# Mutating a nanobody against an Hpt domain-containing protein

Target, the Hpt domain-containing protein of Paraburkholderia phenoliruptrix: MNRSPEPFDRRYLHALVEEGLNLSAFLDGWCQAMCDDLNRLRELQREGDFAPVPRLLHRLSGALGLVGAHSLMEALRQGQAAASGQDGASIDLLAERIQTLIGQLQAVGDEHGAACHD

Starting nanobody, numbered sequentially rather than by an antibody scheme: QVQLQESGGGLVQAGESLRLSCAASGGTDSIENMGWFRQAPGKEREFVASIEWDDGIPYAMDFVKGRFTISRDNSKNTLYLQMNSLKPEDTAVYYCAALVDVGSGGVSRLRYYWGQGTQVTVSS

Here is the predicted structure of the unmutated complex.
């Protein structure tokens, strides 16, 4: 079986579909919330306000768990410890990985509902 | 297998609070996540909040953030949803859900188990 590593786990999505949840609607809401959180993270970085960042990373980790993005969840956990040292470059790399994941999951949804909104 | 029993629903007025409970039994060692979904009349079921069962990491969607708090008591295998500042648009059947790894037999498979739902009605 030839399968490329994906940053999420399709078994988590298939479980939702098997129980009758509309996957496209779920992913639209999930992606919107993730975009809002990333926008907030970037705003905090621009302002140099790092005090709320660990809580925001914790929230992002919870959202990643719904789609089985375990490698990225581990990176957020490690970055959360480093964020007490206020490493903006590490946070930028994490945000870029999450943005890529959002794009991939939007494509999985087939019926692209909502893009990121300001 | 895993069985979920919800309680705590009811009829309340806008601005009031309710606490939903969900007791899990049978096969609970394999739970990955537990959470709450809701379905309003004429709408599709939507995700509300979840908690990672091992780490206790919670997540709630933006439309309820700040008003709803998900929590757990692992010693009792019980999930809670504290709903504050309820609005008429929160009216729905609320479903407890558990994501379980049922992967005996060589192939790992994730499956949701659902409670029967508990009605929450918020009048203006």
């Amino acid at each position: 079986m030839n399968r490329s590593p994906e940053p999420f786990d399709r078994r988590y999505l298939h479980a939702l579909v098997e129980e009758g949840l509309n996957l496209s609607a779920f992913l639209d809401g999930w992606c919107q919330a993730m975009c809002d959180d990333l926008n907030r993270l970037r705003e905090l970085q621009r302002e140099g306000d790092f005090a709320p960042v660990p809580r925001l990373l914790h929230r992002l980790s919870g959202a990643l768990g719904l789609v089985g993005a375990h490698s990225l969840m581990e990176a957020l956990r490690q970055g959360q410890a480093a964020a007490s040292g206020q490493d903006g470059a590490s946070i930028d790399l994490l945000a870029e990985r999450i943005q890529t994941l959002i794009g991939q999951l939007q494509a999985v949804g087939d019926e692209h509902g909502a893009a990121c909104h300001d | 297998q895993v069985q979920l029993q919800e309680s705590g629903g009811g009829l309340v007025q806008a601005g009031e609070s309710l606490r939903l409970s969900c007791a899990a039994s049978g096969g609970t060692d394999s739970i990955e996540n537990m959470g709450w979904f809701r379905q309003a009349p004429g709408k599709e079921r939507e995700f509300v909040a979840s908690i990672e069962w091992d780490d206790g990491i919670p997540y709630a969607m933006d439309f309820v953030k700040g008003r709803f708090t998900i929590s757990r008591d692992n010693s009792k295998n019980t999930l809670y949803l504290q709903m504050n500042s309820l609005k008429p648009e929160d009216t729905a059947v609320y479903y407890c859900a558990a994501l379980v790894d049922v992967g005996s037999g060589g192939v790992s498979r994730l499956r949701y188990y659902w409670g029967q739902g508990t009605q929450v009605t918020v009048s203006s």

All structures and outcomes here are a model's predictions, and no binding was measured.

## Trial 1

With p.Asn33Ile in CDR1, the nanobody is more likely to bind, by the model. Asparagine only grazes target Gly65, whereas isoleucine rests against target Leu66. A nonpolar side chain probably suits this leucine better than a polar amide does. The variant becomes the running best.

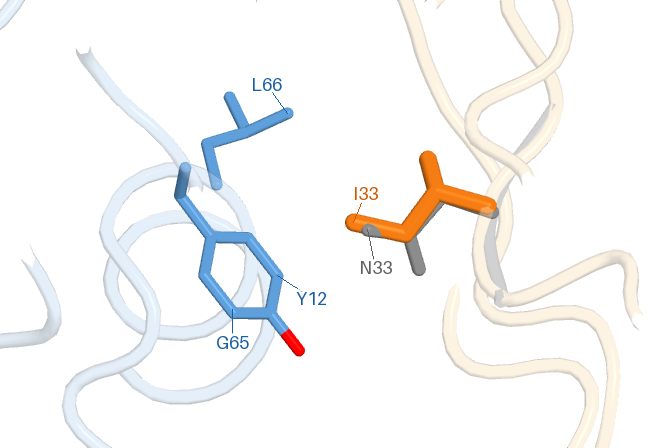
The p.Asn33Ile site near target Tyr12, Gly65 and Leu66, with the old side chain gray, the new one orange and the target blue. Here and below, any dashes link polar atoms that lie close in one sampled model; a bond that most other predictions lack is treated as absent in the text.

## Trial 2

The CDR3 mutation p.Ser108Thr leaves the nanobody about as likely to bind, by the model. Serine hydrogen-bonds to target Arg11, while threonine merely brushes target His70 and Glu74. Binder Tyr59 and Ala60 also lose contact with target Arg59. These losses carry no evident cost, but the running best keeps serine.

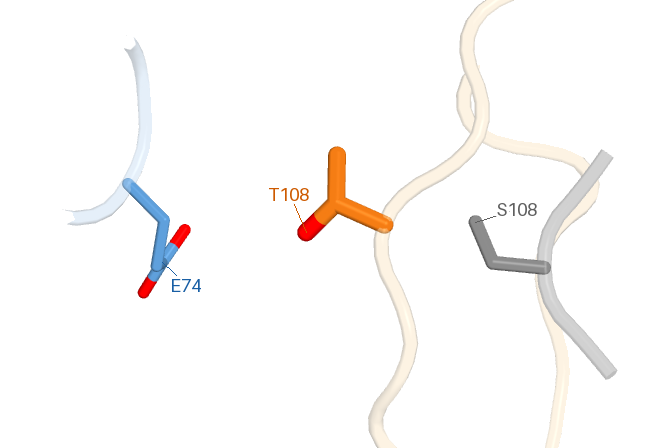
The p.Ser108Thr site near target Glu74, with the old binder laid onto the new pose.

## Trial 3

In CDR2, p.Glu52Arg makes binding more likely, by the model. Glutamate lies against target Met73. Arginine keeps that contact and adds hydrogen bonds to target Ser61, including its backbone. The gain plausibly comes from a long side chain that, unlike glutamate, ends in hydrogen-bond donors. Arg52 joins the running best.

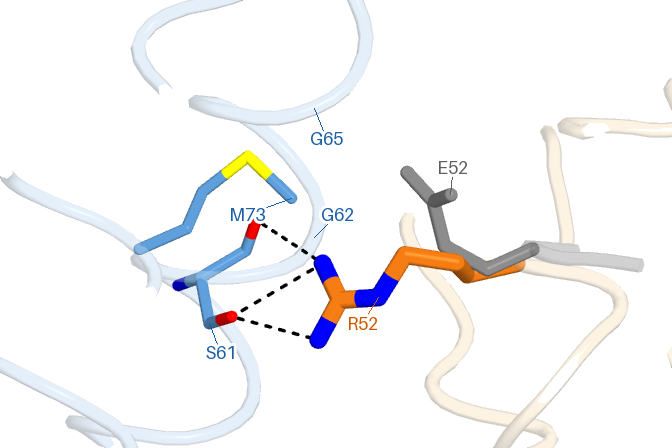
The p.Glu52Arg site with target Ser61, Gly62, Gly65 and Met73.

## Trial 4

Combining p.Arg52Glu in CDR2 with p.Leu99Tyr, p.Ser108Gly and p.Tyr112Gly in CDR3 gives a variant far less likely to bind, by the model. It cannot be placed reliably, so its contacts are unknown. The mutations undo the previous gain, enlarge a residue touching target Tyr12, and remove side chains that meet target Arg11, Ala15, Leu16 and Glu19. The running best stands.

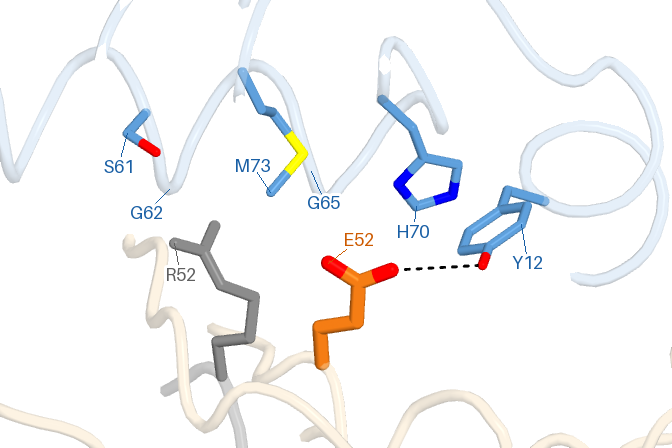
The p.Arg52Glu site with target Tyr12, Ser61, Gly62, Gly65, His70 and Met73.

## Trial 5

A variant carrying p.Ser50Val, p.Arg52Lys and p.Pro58Ser in CDR2 and p.Leu110Asp in CDR3 is far less likely to bind, by the model. No dependable binding position emerges. Lysine may not reproduce arginine's bonds to target Ser61, and aspartate puts a charge where leucine lies against target Arg11 and Tyr12. Neither explanation is tested alone, and nothing is kept.

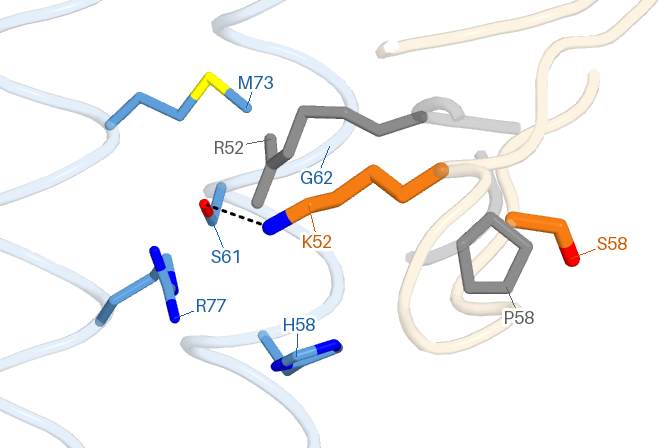
The p.Arg52Lys and p.Pro58Ser sites with target His58, Ser61, Gly62, Met73 and Arg77.

## Trial 6

Together, p.Ile33Leu, p.Asp55Phe, p.Ser108Pro and p.Tyr112Phe, spread across the CDRs, make binding far less likely, by the model. Leu33 and Phe112 preserve their predecessors' contacts, and Phe55 just reaches target Arg77. Pro108 touches target Arg11 but lacks serine's hydrogen bonds, and binder Arg52 loses its bonds to target Ser61. These polar losses may contribute, and the set is dropped.

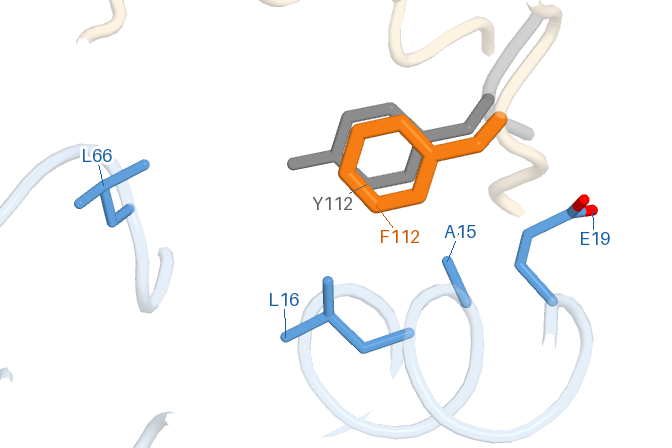
The p.Tyr112Phe site with target Ala15, Leu16, Glu19 and Leu66.

## Trial 7

By the model, p.Leu110Ile in CDR3 leaves the nanobody less likely to bind. Both isomers contact target Arg11 and Tyr12, and binder Glu32 and Ile33 even gain contacts, so the contacts do not explain the decline. Branching next to the backbone may fit less well here. Leucine stays.

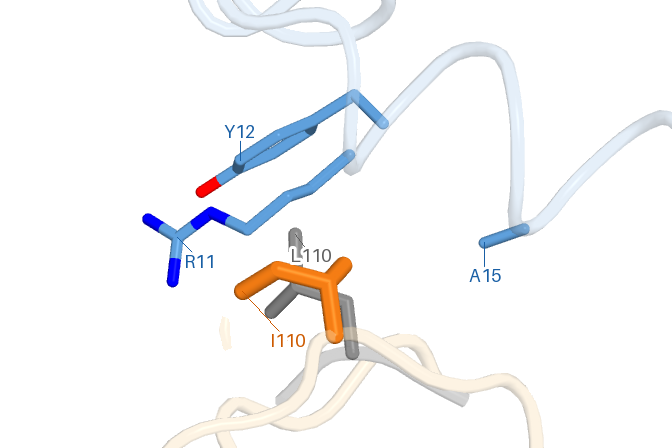
The p.Leu110Ile site with target Arg11, Tyr12 and Ala15.

## Trial 8

With p.Ile33Met in CDR1 and p.Ser108Phe, p.Arg109Tyr and p.Tyr112Lys in CDR3, binding is far less likely, by the model. The variant's placement is too uncertain to read contacts from. A bulky ring replaces the serine bonded to target Arg11, and a charge replaces the ring beside target Ala15 and Leu16. Either could be disruptive, and the running best is retained.

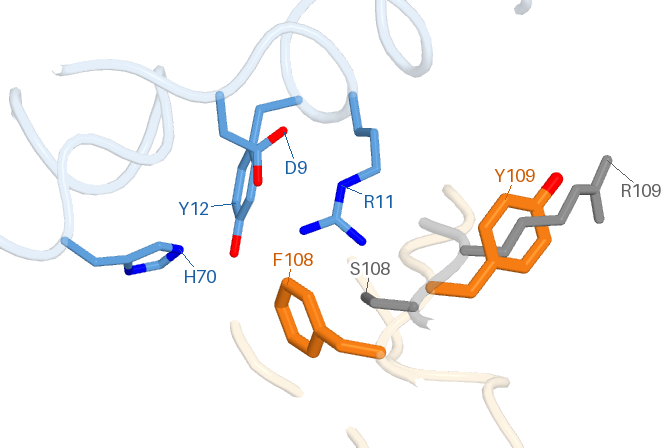
The p.Ser108Phe and p.Arg109Tyr sites near target Asp9, Arg11, Tyr12 and His70, with the variant laid onto the earlier pose.

## Trial 9

The mutations p.Glu32Phe and p.Ile33Leu in CDR1, with p.Ser50Asn and p.Tyr59Leu in CDR2, yield a nanobody far less likely to bind, by the model. Phe32 cannot make glutamate's hydrogen bond to target Tyr12. Leu59 leaves the tyrosine's site on target Arg59, Gly62, Ala63 and Leu66 for target His58 and Ser61. The binder shifts, and its Arg52 loses the bonds to target Ser61. A new bond from Asn50 to the backbone of target Gly62 apparently cannot compensate, and the set is discarded.

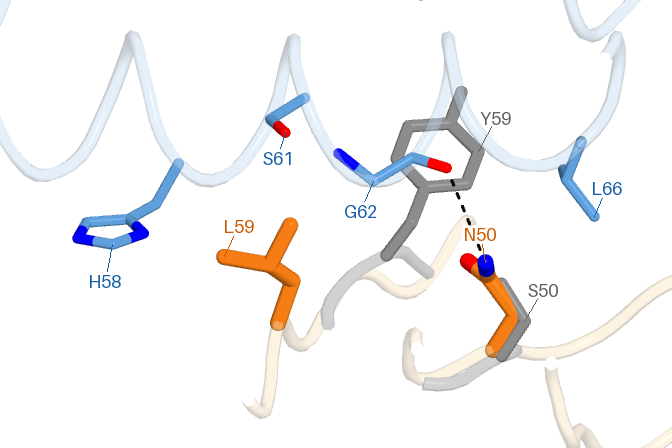
The p.Tyr59Leu and p.Ser50Asn sites near target His58, Ser61, Gly62 and Leu66, with the old binder laid onto the new pose.

## Trial 10

Introducing p.Tyr59Phe in CDR2 with p.Asp101Glu, p.Gly103Glu and p.Arg109Lys in CDR3 makes the nanobody more likely to bind, by the model. Phe59 keeps the tyrosine's contacts and adds target Ala33, while binder Met61 gains target Phe26 and Trp30. Glu101, longer than aspartate, forms a salt bridge with target Arg11. Lys109 pairs with target Glu18, as arginine does in the starting design, and Glu103 finds no steady partner. Nonpolar fit and charge pairing may both help, but no single mutation can be credited. All four enter the running best.

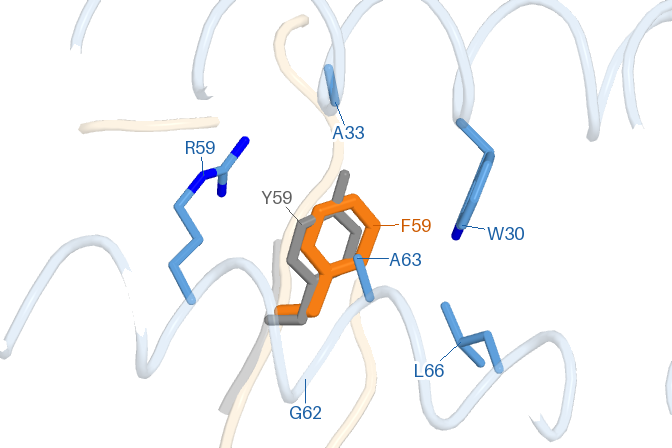
The p.Tyr59Phe site with target Trp30, Ala33, Arg59, Gly62, Ala63 and Leu66.

## Trial 11

After p.Pro58Ser in CDR2, binding is about equally likely, by the model. Proline skims target His58, Arg59 and Gly62, whereas serine makes a backbone hydrogen bond to target His58. The position seems tolerant, which suggests that other mutations drive the decline in trial 5. Proline remains.

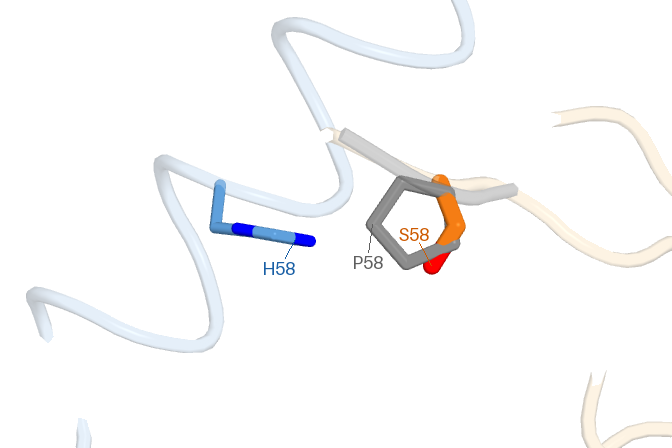
The p.Pro58Ser site with target His58.

## Trial 12

The neighbouring mutation p.Ile57Pro makes binding neither more nor less likely, by the model. Both nonpolar residues sit against target His58 and Ser61. Binder Phe59 gains target Trp30 while binder Asp62 loses its salt bridge to target Arg59, possibly an even trade. Isoleucine is kept.

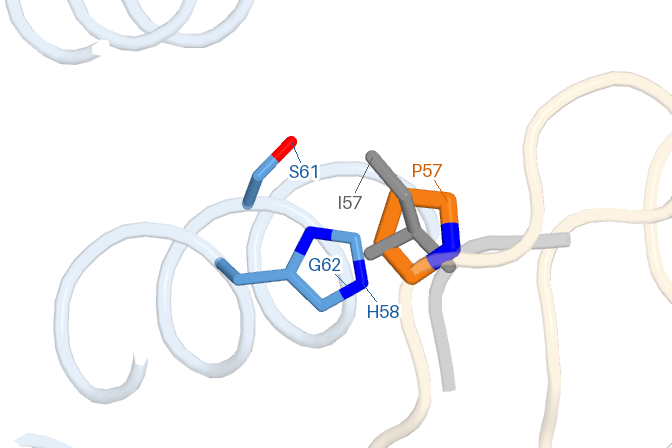
The p.Ile57Pro site with target His58, Ser61 and Gly62.

## Trial 13

By the model, p.Arg52Thr and p.Pro58Tyr in CDR2 plus p.Leu99Trp and p.Tyr112Leu in CDR3 make binding far less likely. Threonine, probably too short, loses arginine's contacts with target Ser61 and Met73. Leu112 keeps target Leu16 but gives up Ala15 and Glu19. Trp99 and the backbone of Tyr58 form hydrogen bonds to target Tyr12 and Arg59 respectively, which apparently do not offset the losses. The running best is unchanged.

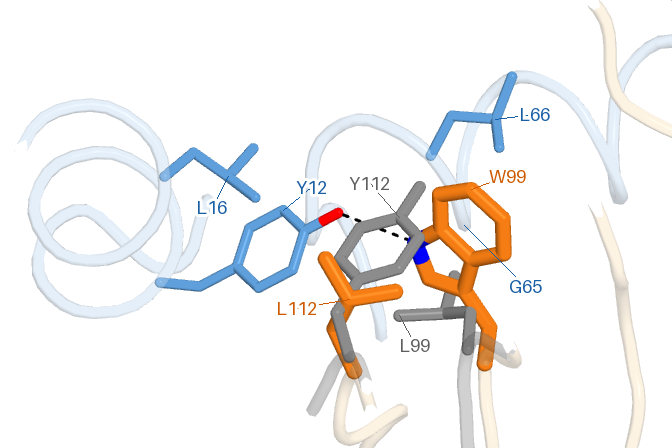
The p.Tyr112Leu and p.Leu99Trp sites near target Tyr12, Leu16, Gly65 and Leu66, with the old binder laid onto the new pose.

## Trial 14

Pairing p.Arg52Trp in CDR2 with p.Glu101Asp, p.Glu103Arg and p.Tyr112Phe in CDR3 leaves the nanobody far less likely to bind, by the model. Tryptophan touches more of the target than arginine but does not hydrogen-bond to target Ser61. Asp101 loses the salt bridge to target Arg11, and Arg103 makes no lasting contact. The binder moves, and its Glu32 and Ile33 lose their original contacts. The bulky indole may contribute to that shift, though it is not tested alone. None of these mutations is kept.

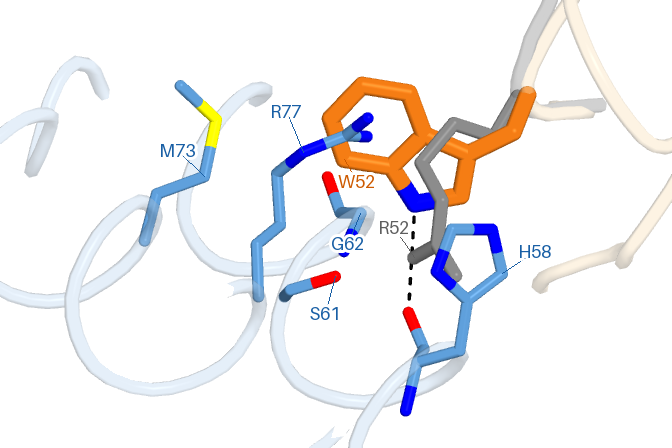
The p.Arg52Trp site near target His58, Ser61, Gly62, Met73 and Arg77, with the old binder laid onto the new pose.

## Trial 15

With p.Leu110Phe in CDR3, the nanobody is about as likely to bind as the running best, by the model. Phenylalanine meets target Arg11 and Tyr12 as leucine does, so size alone is unlikely to explain trial 7. Binder Glu101 loses its salt bridge without evident penalty. Leucine is retained.

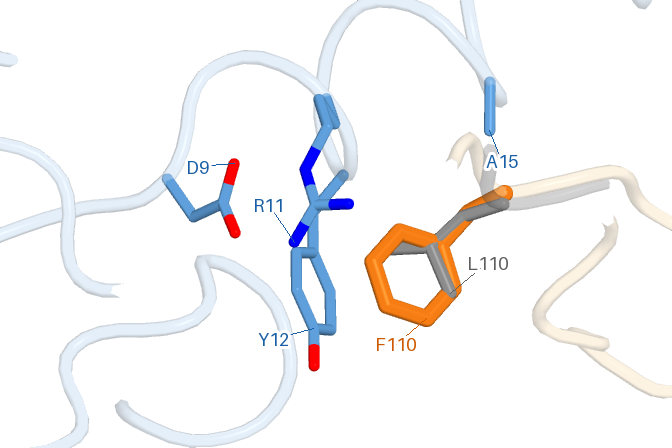
The p.Leu110Phe site with target Asp9, Arg11, Tyr12 and Ala15.

## What the predictions favor

The overall best comes from trial 10 and carries p.Asn33Ile, p.Glu52Arg, p.Tyr59Phe, p.Asp101Glu, p.Gly103Glu and p.Arg109Lys. Its interface is confidently predicted, and by the model it is far more likely to bind than the starting nanobody.

Final sequence: QVQLQESGGGLVQAGESLRLSCAASGGTDSIEIMGWFRQAPGKEREFVASIRWDDGIPFAMDFVKGRFTISRDNSKNTLYLQMNSLKPEDTAVYYCAALVEVESGGVSKLRYYWGQGTQVTVSS

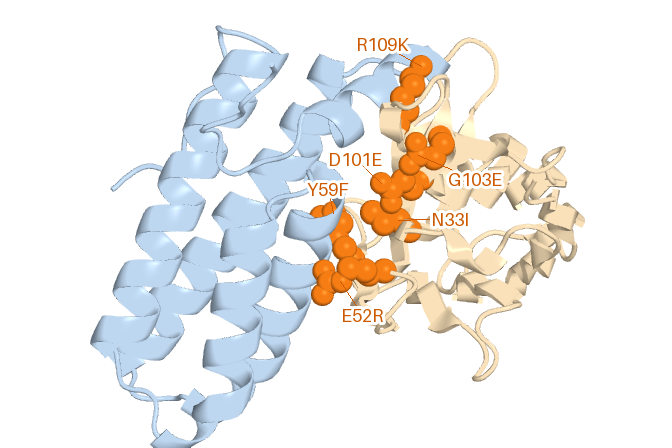
The final complex, with the target pale blue, the binder pale orange and side chains that differ from the start as orange spheres.

The clearest predicted preferences are isoleucine at binder position 33, against target Leu66, and arginine at 52, donating hydrogen bonds to target Ser61. Evidence from combined mutations also favors aromatic rings at binder 59, over target Gly62, Ala63 and Leu66, and at 112, beside target Ala15 and Leu16. At binder 110, leucine or phenylalanine suits target Arg11 and Tyr12.

Binder Glu32 bonds to target Tyr12, while Glu101 and Lys109 complement target Arg11 and Glu18, although the Glu101 bridge appears dispensable. Framework residues Phe37, Phe47, Met61 and Trp114 supply further packing but are never varied. Binder positions 57 and 58 tolerate the single substitutions tried.

The predictions argue against isoleucine at binder 110 and against combinations that break the Arg52 hydrogen bonds, remove the rings at 59 or 112, or put charges into nonpolar contacts.